The target is a transglutaminase-like superfamily protein from the Bacteroidota/Chlorobiota group.

Target sequence: MKVLPNFTIEAKGNISEEFLKRSILSFHQATSYIQNLVYGRNSNKDDLTTVLTDNRGTCSTKHAILNQLAIEHEMNDIKLMLGIFKMNAINTPITASTLSKNHLEYIPEAHTYLKHKDNYFDFTRRNSSPNNFLNDLLFETEIQASEINQGKIQIHKTFLVDWLNKNTDINYSLNDLWEIREQCIRDLSQ

Starting nanobody, numbered sequentially along the chain: QVQLQESGGGLVQAGGSLRLSCVASGRAVSEISIVWFRQAPGKERKFVAAIEGDSIRYAESVKGRFTISRDNAKNTVHLQMNSLKPEDTAVYYCHSLDFTTFEPYWGKGTQVTVSS

A model of the two together, with the target as the first chain:
């Protein structure tokens, strides 16, 4: 069965207490609540409780707060993952114009999600599914919640440097490619 | 849209009992979760007890002293509070979070004061 463990939330830490204050009493209630939050930057990526106090989060902070909730309950086999996937016009149609204008079939894009055993879970948005990226996955690694800011960017850019070196037909510098990537992200925020 | 109204608070001596009620309208109490919180002056709101379907939970500080129950016919959740202590003094709120709309609903609260 493709479901995360559904443990009862107890007052076992700061993250757990913030969920309890909102009558969120089980992990499945927590994943449902987080998935429904508005997508956007919460005020402090280093304080994951701001996902709840601001009622918003990104793929990184939404999955990090759920990962920390699980860790507070000793559910350490629910892993916080960073994946790099081929972001293209098929899996991410809004990017089609920017990719075409810049002569790119895809850009390797970083995405944060949860993994338990061999099953994938994506609580970024109401309509999010692991199927949106899994067939195009290039690389994945487990990260800690402390790595979702600078660590994620470093892993992403390191991958892009290696990718540019292996794809010599692509004549962009890392900085140019990053700007094209930033435009794609802005397109997604329409 | 859910509306919640608490009642049953008051002043009681330590060791005494009170029964709180949370009357719901707009949704059946059998279809939603009802959670009791309490807030002492100058303190954060704290979880007390919850009922959702057949699942019942209590905060450790009230286990064995408080009992939550549901009366579907009156669309009411009760919190029976026995062996009350001065530390139980607070405004008690009932709350429901609708996991289809994600809208929180709070009652206005009922004061419980336990004198030594």
């Amino acid at each position: 069965m493709k479901v995360l463990p559904n443990f009862t939330i107890e007052a076992k830490g700061n993250i757990s207490e913030e969920f309890l204050k909102r009558s969120i009493l089980s992990f499945h209630q927590a994943t449902s609540y987080i998935q429904n939050l508005v997508y956007g930057r919460n005020s402090n990526k280093d304080d994951l409780t701001t996902v709840l106090t601001d009622n918003r989060g990104t793929c990184s902070t939404k999955h990090a707060i759920l990962n920390q909730l699980a860790i507070e309950h000793e559910m350490n086999d629910i892993k916080l993952m960073l994946g790099i996937f081929k972001m293209n016009a098929i899996n991410t149609p809004i990017t089609a114009s920017t990719l075409s204008k810049n002569h790119l079939e895809y850009i390797p894009e970083a995405h944060t999600y949860l993994k338990h055993k061999d099953n994938y879970f994506d609580f970024t948005r109401r309509n999010s599914s692991p199927n949106n990226f899994l067939n195009d996955l290039l690389f994945e690694t487990e990260i800690q919640a402390s790595e979702i800011n600078q660590g994620k960017i470093q892993i992403h850019k390191t991958f892009l440097v290696d990718w540019l070196n292996k794809n010599t037909d692509i004549n962009y510098s890392l900085n140019d490619l990053w700007e094209i990537r930033e435009q794609c992200i802005r397109d997604l925020s329409q | 849209q859910v509306q919640l109204q608490e009642s049953g608070g008051g002043l009681v001596q330590a060791g005494g009992s009170l029964r709180l009620s949370c009357v719901a309208s707009g949704r059946a109490v059998s279809e939603i979760s009802i959670v009791w919180f309490r807030q002492a002056p100058g303190k954060e709101r704290k979880f007390v007890a919850a009922i959702e379907g057949d699942s019942i939970r209590y905060a450790e500080s009230v286990k064995g002293r408080f009992t939550i129950s549901r009366d579907n016919a009156k669309n009411t959740v009760h919190l029976q509070m026995n062996s009350l202590k001065p530390e139980d003094t607070a405004v008690y709120y009932c709350h429901s979070l609708d996991f289809t709309t994600f809208e929180p609903y709070w009652g206005k609260g009922t004061q419980v004061t336990v004198s030594s």

All structures and binding effects here are computational predictions rather than laboratory measurements.

The first mutant is A50I/E52L/L97Q, and its predicted outcome is a large loss of binding. In the starting nanobody, CDR2 residue A50 grazes the target's L25, E52 hydrogen-bonds to target Q29, and L97 in CDR3 rests against target I24 and Y33. The mutant has no reliable docked pose. It removes a hydrogen-bonding group and puts a polar amide against hydrophobic neighbors, either of which could be costly. The starting design remains the incumbent, the best so far.

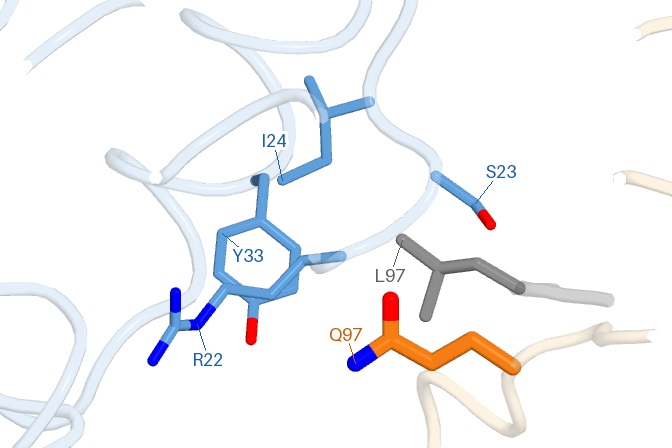
L97Q overlaid on the incumbent's pose near target I24 and Y33, with the old side chain in gray, the new one in orange and target residues in blue. Throughout, dashed lines are the polar contacts of just the one model drawn; some don't hold up in repeat predictions, and the text doesn't count them.

The expected effect of R57Q/F102Y on affinity is strongly detrimental. The binder's R57, in CDR2, packs against target T8, hydrogen-bonds to the backbone of I9 and L25, and forms a salt bridge with E10. Its F102, in CDR3, lies against the target's helical S32, Y33 and N36. Glutamine is shorter than arginine and uncharged, so it cannot keep the salt bridge, while tyrosine adds a hydroxyl to accommodate. No convincing complex forms.

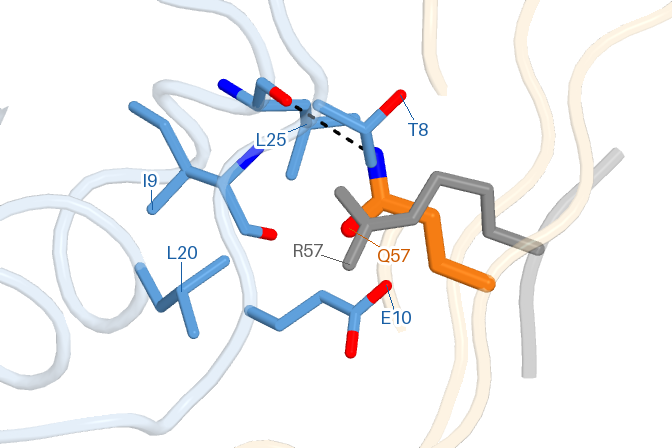
R57Q beside target T8, I9, E10 and L25.

For this binder, R57W/F99W/F102Y is predicted to hinder binding severely. The newly varied position is F99 in CDR3, which packs against target I24 and Q29. All three replacements are aromatic, yet the mutant finds no dependable pose. Tryptophan at 57 offers no charge to the target's E10, and at 99 it may be too broad.

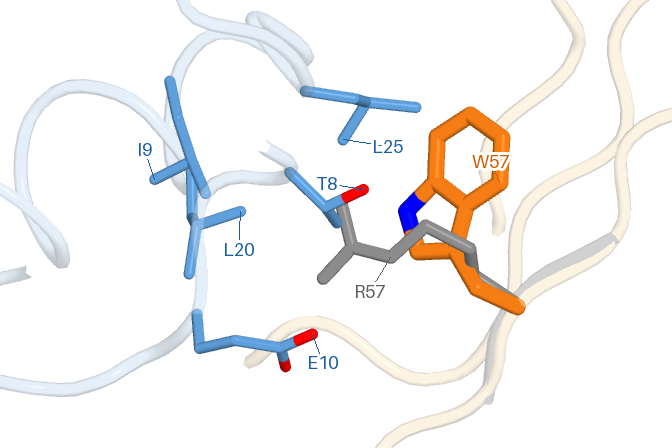
R57W overlaid on the incumbent's pose, near target T8, I9, E10 and L25.

With V35I/F99A/F102L, modelled binding appears greatly diminished. The binder's V35, in CDR1, touches target S23, and isoleucine makes it slightly bulkier. Meanwhile both CDR3 phenyl rings give way to smaller side chains. Lost packing over target I24 and Y33 is a plausible cause, though there is no trustworthy pose to confirm it.

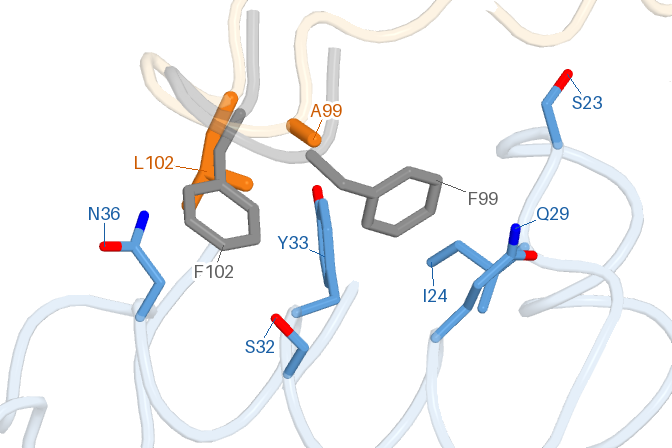
F99A and F102L overlaid on the incumbent's pose, near target I24, Q29, S32, Y33 and N36.

The computed outcome of A50G/L97N is a steep drop in binding. Glycine removes the methyl group that brushed target L25 and may loosen the binder's backbone. Asparagine is close to leucine in size but polar, probably a poor partner for target I24 and Y33. The mutant does not settle on the target.

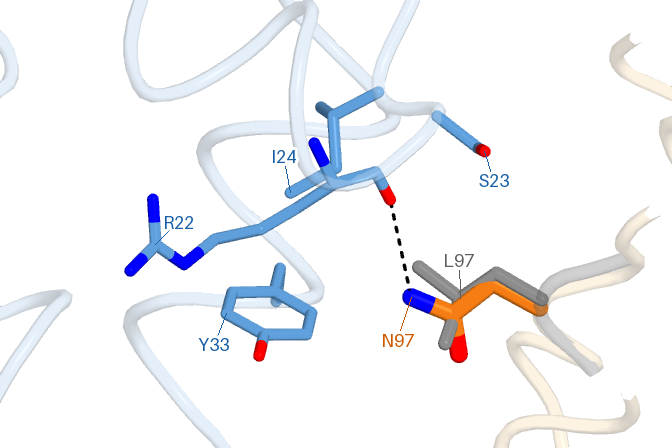
L97N beside target R22, S23, I24 and Y33.

L97S/F99Y/F102G should be highly detrimental to affinity, according to the prediction. Together, the three original CDR3 residues cover target I24, Q29, S32, Y33 and N36. Serine and glycine strip away much of that hydrophobic cover, and keeping a ring at binder position 99 is not enough to preserve a credible pose.

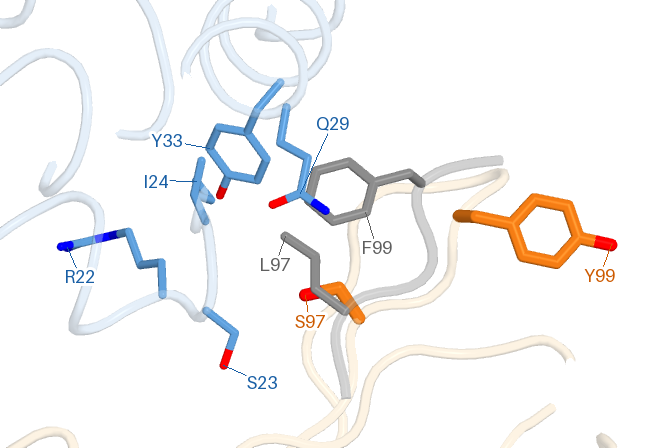
L97S and F99Y overlaid on the incumbent's pose, near target I24, Q29 and Y33.

F99Q/F102Y is predicted to hinder binding badly. Glutamine could in principle hydrogen-bond to target Q29, but it gives up the flat, nonpolar face that met I24, and no well-defined complex emerges. F102Y has now appeared in three weakened mutants, always with other substitutions, so its own effect is unknown.

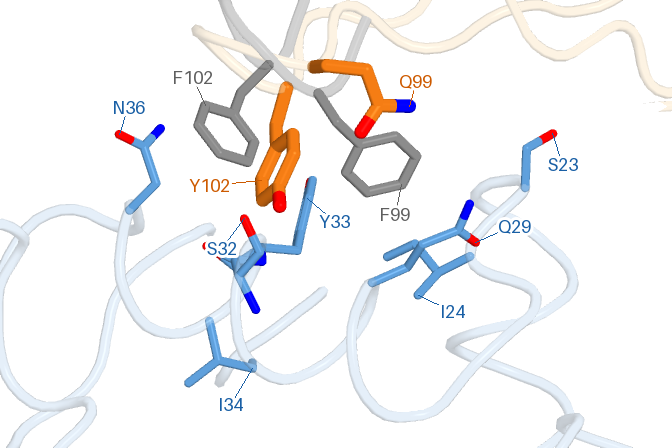
F99Q and F102Y overlaid on the incumbent's pose, near target I24, Q29, Y33 and N36.

In the presence of L97I/F99W, predicted binding appears diminished, plainly but less drastically than in the earlier mutants. Both binder positions pack against target I24 in the incumbent, and both stay hydrophobic. Even so, the pose becomes uncertain. Isoleucine branches closer to the backbone and tryptophan is larger, which suggests that shape matters here as well as greasiness.

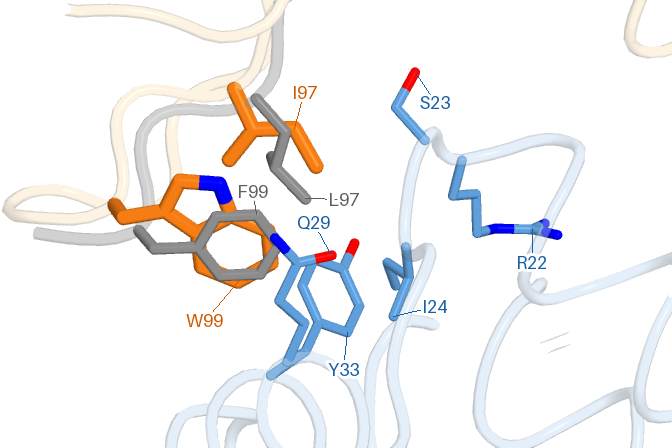
L97I and F99W beside target I24, Q29 and Y33.

The predicted result of E52N/H95Y/F102K is a major loss of binding. The binder's H95, in CDR3, hydrogen-bonds to target S23, and tyrosine would place its polar group farther out. Asparagine at 52 shortens the reach toward target Q29, and lysine puts a charge where a ring met Y33. With no reliable pose, these possible causes cannot be separated.

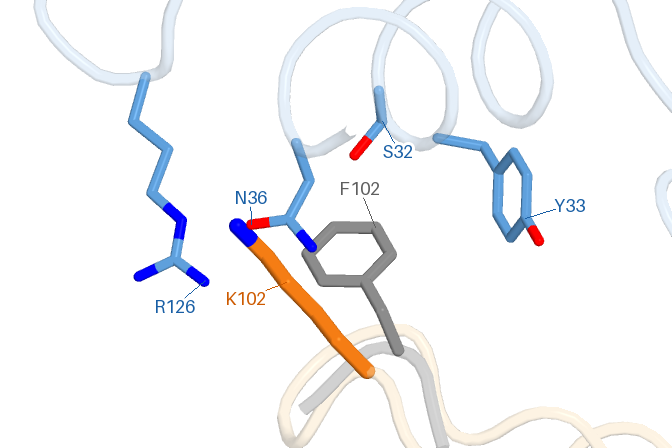
F102K overlaid on the incumbent's pose, near target S32, Y33, N36 and R126.

For E52S/F99S/F102S, the expected effect on affinity is again very detrimental. Serine can hydrogen-bond, but it is probably too short to reach target Q29 as the binder's E52 does. It also offers little to replace the two rings against target I24 and Y33. The mutant has no convincing binding mode.

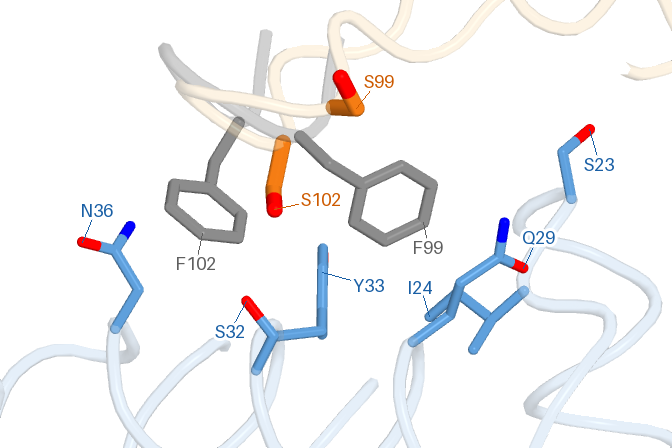
F99S and F102S overlaid on the incumbent's pose, near target I24, Q29, Y33 and N36.

A28T/I32L/E103R is predicted to be roughly binding-neutral. Binder positions 28 and 32 are in CDR1 and 103 is in CDR3, and none makes lasting contact with the target before or after. That probably explains why a set that includes a charge reversal is tolerated. The starting design stays the incumbent.

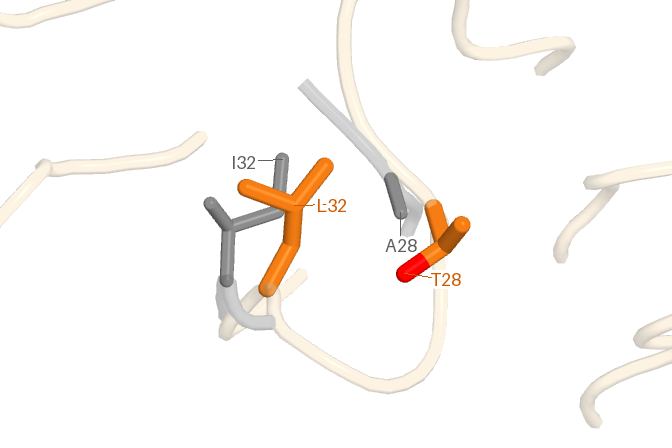
A28T and I32L, with no target residue close enough to draw.

With F99W/F102L, computed binding appears sharply reduced. One CDR3 side chain grows beside target I24 and Q29, while the other loses its ring beside S32, Y33 and N36. Both remain hydrophobic, but the complex is no longer placed with confidence, another hint that this surface is particular about shape.

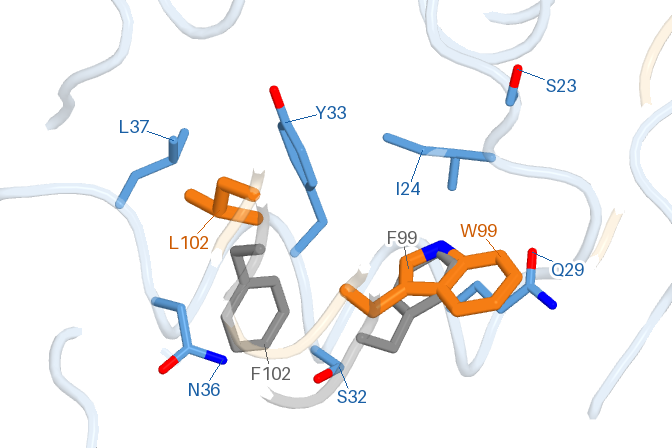
F99W and F102L beside target I24, Q29, S32, Y33 and N36.

The modelled outcome of R57K/F99R/F102S is a large loss of binding. Lysine keeps the positive charge that pairs with target E10, but lacks arginine's fan of hydrogen-bond donors for the backbone of I9 and L25. Both phenylalanines also become polar, so the lack of a dependable pose cannot be pinned on lysine.

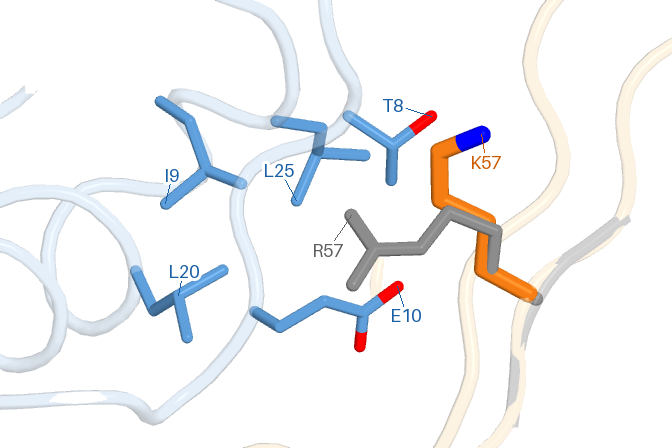
R57K overlaid on the incumbent's pose, near target T8, I9, E10 and L25.

A50Y/F99L/F102N is expected to be strongly detrimental to affinity. Tyrosine could crowd the spot where the binder's alanine only just meets target L25. Leucine and asparagine, meanwhile, remove the rings that lay against target I24 and Y33. Again, no credible pose is found.

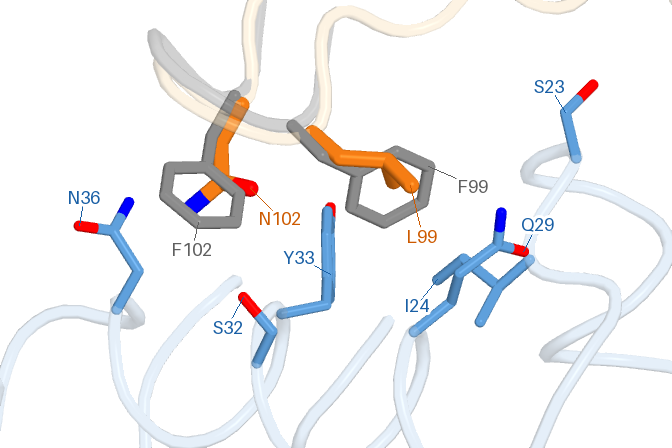
F99L and F102N overlaid on the incumbent's pose, near target I24, Q29, Y33 and N36.

For this binder, G53D/I56T/P104D is predicted to help binding, and the mutant becomes the incumbent. Positions 53 and 56 in CDR2 and 104 in CDR3 have no persistent target contact in either form, so contacts do not explain the gain. They sit near the binder's E52, R57 and F102 in sequence and might influence how those side chains are presented. All three substitutions carry forward, with no way to credit any one.

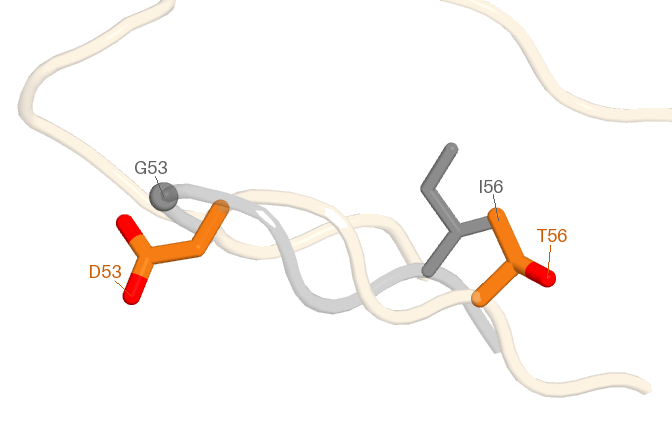
G53D and I56T, with no target residue close enough to draw.

When I32L/S55G is added to the new incumbent, predicted binding appears enhanced. Neither CDR1 position 32 nor CDR2 position 55 steadily touches the target, before or after, but the binder's E52 now packs against target L25. Glycine may let CDR2 settle a little differently. However, I32L's earlier neutral showing came with other partners, so it does not establish S55G as the cause. Both are kept in the updated incumbent.

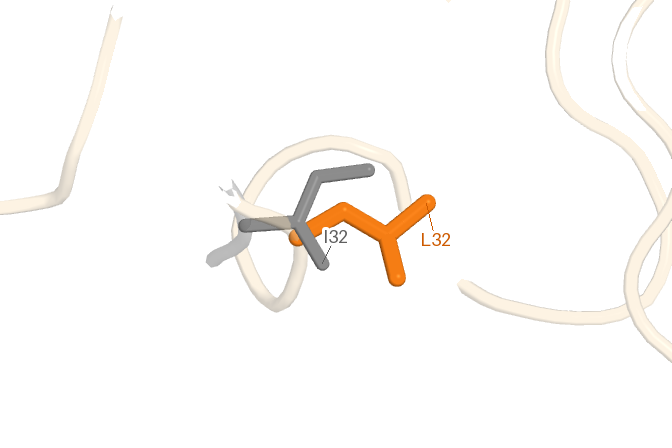
I32L, with no target residue close enough to draw.

The predicted outcome of R57H/L97V/F99L is a heavy loss of binding relative to that incumbent. Histidine is shorter than arginine and mostly neutral, poorly suited to bridging target E10 and the nearby backbone. Valine and leucine shrink the two binder side chains that share target I24. No reliable pose remains, and the incumbent stands.

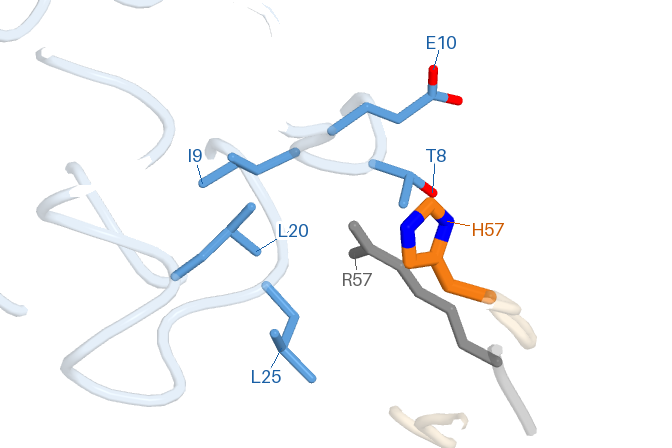
R57H beside target T8, I9, E10 and L25.

The best design overall is therefore I32L/G53D/S55G/I56T/P104D. It has a confidently modelled interface and is predicted to bind far better than the start.

Final sequence: QVQLQESGGGLVQAGGSLRLSCVASGRAVSELSIVWFRQAPGKERKFVAAIEDDGTRYAESVKGRFTISRDNAKNTVHLQMNSLKPEDTAVYYCHSLDFTTFEDYWGKGTQVTVSS

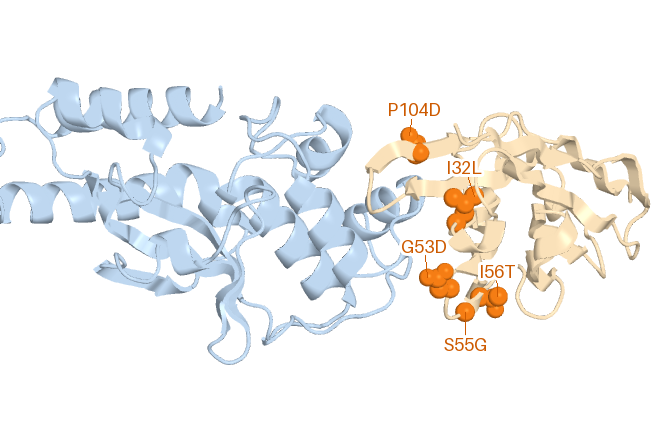
The final complex, with the target in pale blue, the binder in pale orange and side chains that differ from the start as orange spheres.

The predictions favor a binder with a well-fitted hydrophobic patch in CDR3: leucine at 97 against target I24 and Y33, phenylalanine at 99 against I24 and Q29, and phenylalanine at 102 against S32, Y33 and N36. They also favor arginine at 57, whose length, charge and multiple donors serve target E10 and the backbone of I9 and L25 at once.

Around these, the favored design keeps glutamate at 52 to hydrogen-bond with target Q29 and pack on L25, histidine at 95 to hydrogen-bond with S23, and a compact valine at 35 beside that same serine. Two framework residues, never varied, complete the interface: F37 packs on target L20 and K21, and E44 forms a salt bridge with K21.

The predictions argue against making the CDR3 patch polar, resizing its side chains, or replacing the binder's R57 or A50. Every mutant that altered a contacting residue lost predicted binding, though each changed several at once, so no single substitution is shown to be intolerable. The computed gains came from leaving those residues in place and varying loop positions that make no steady contact with the target.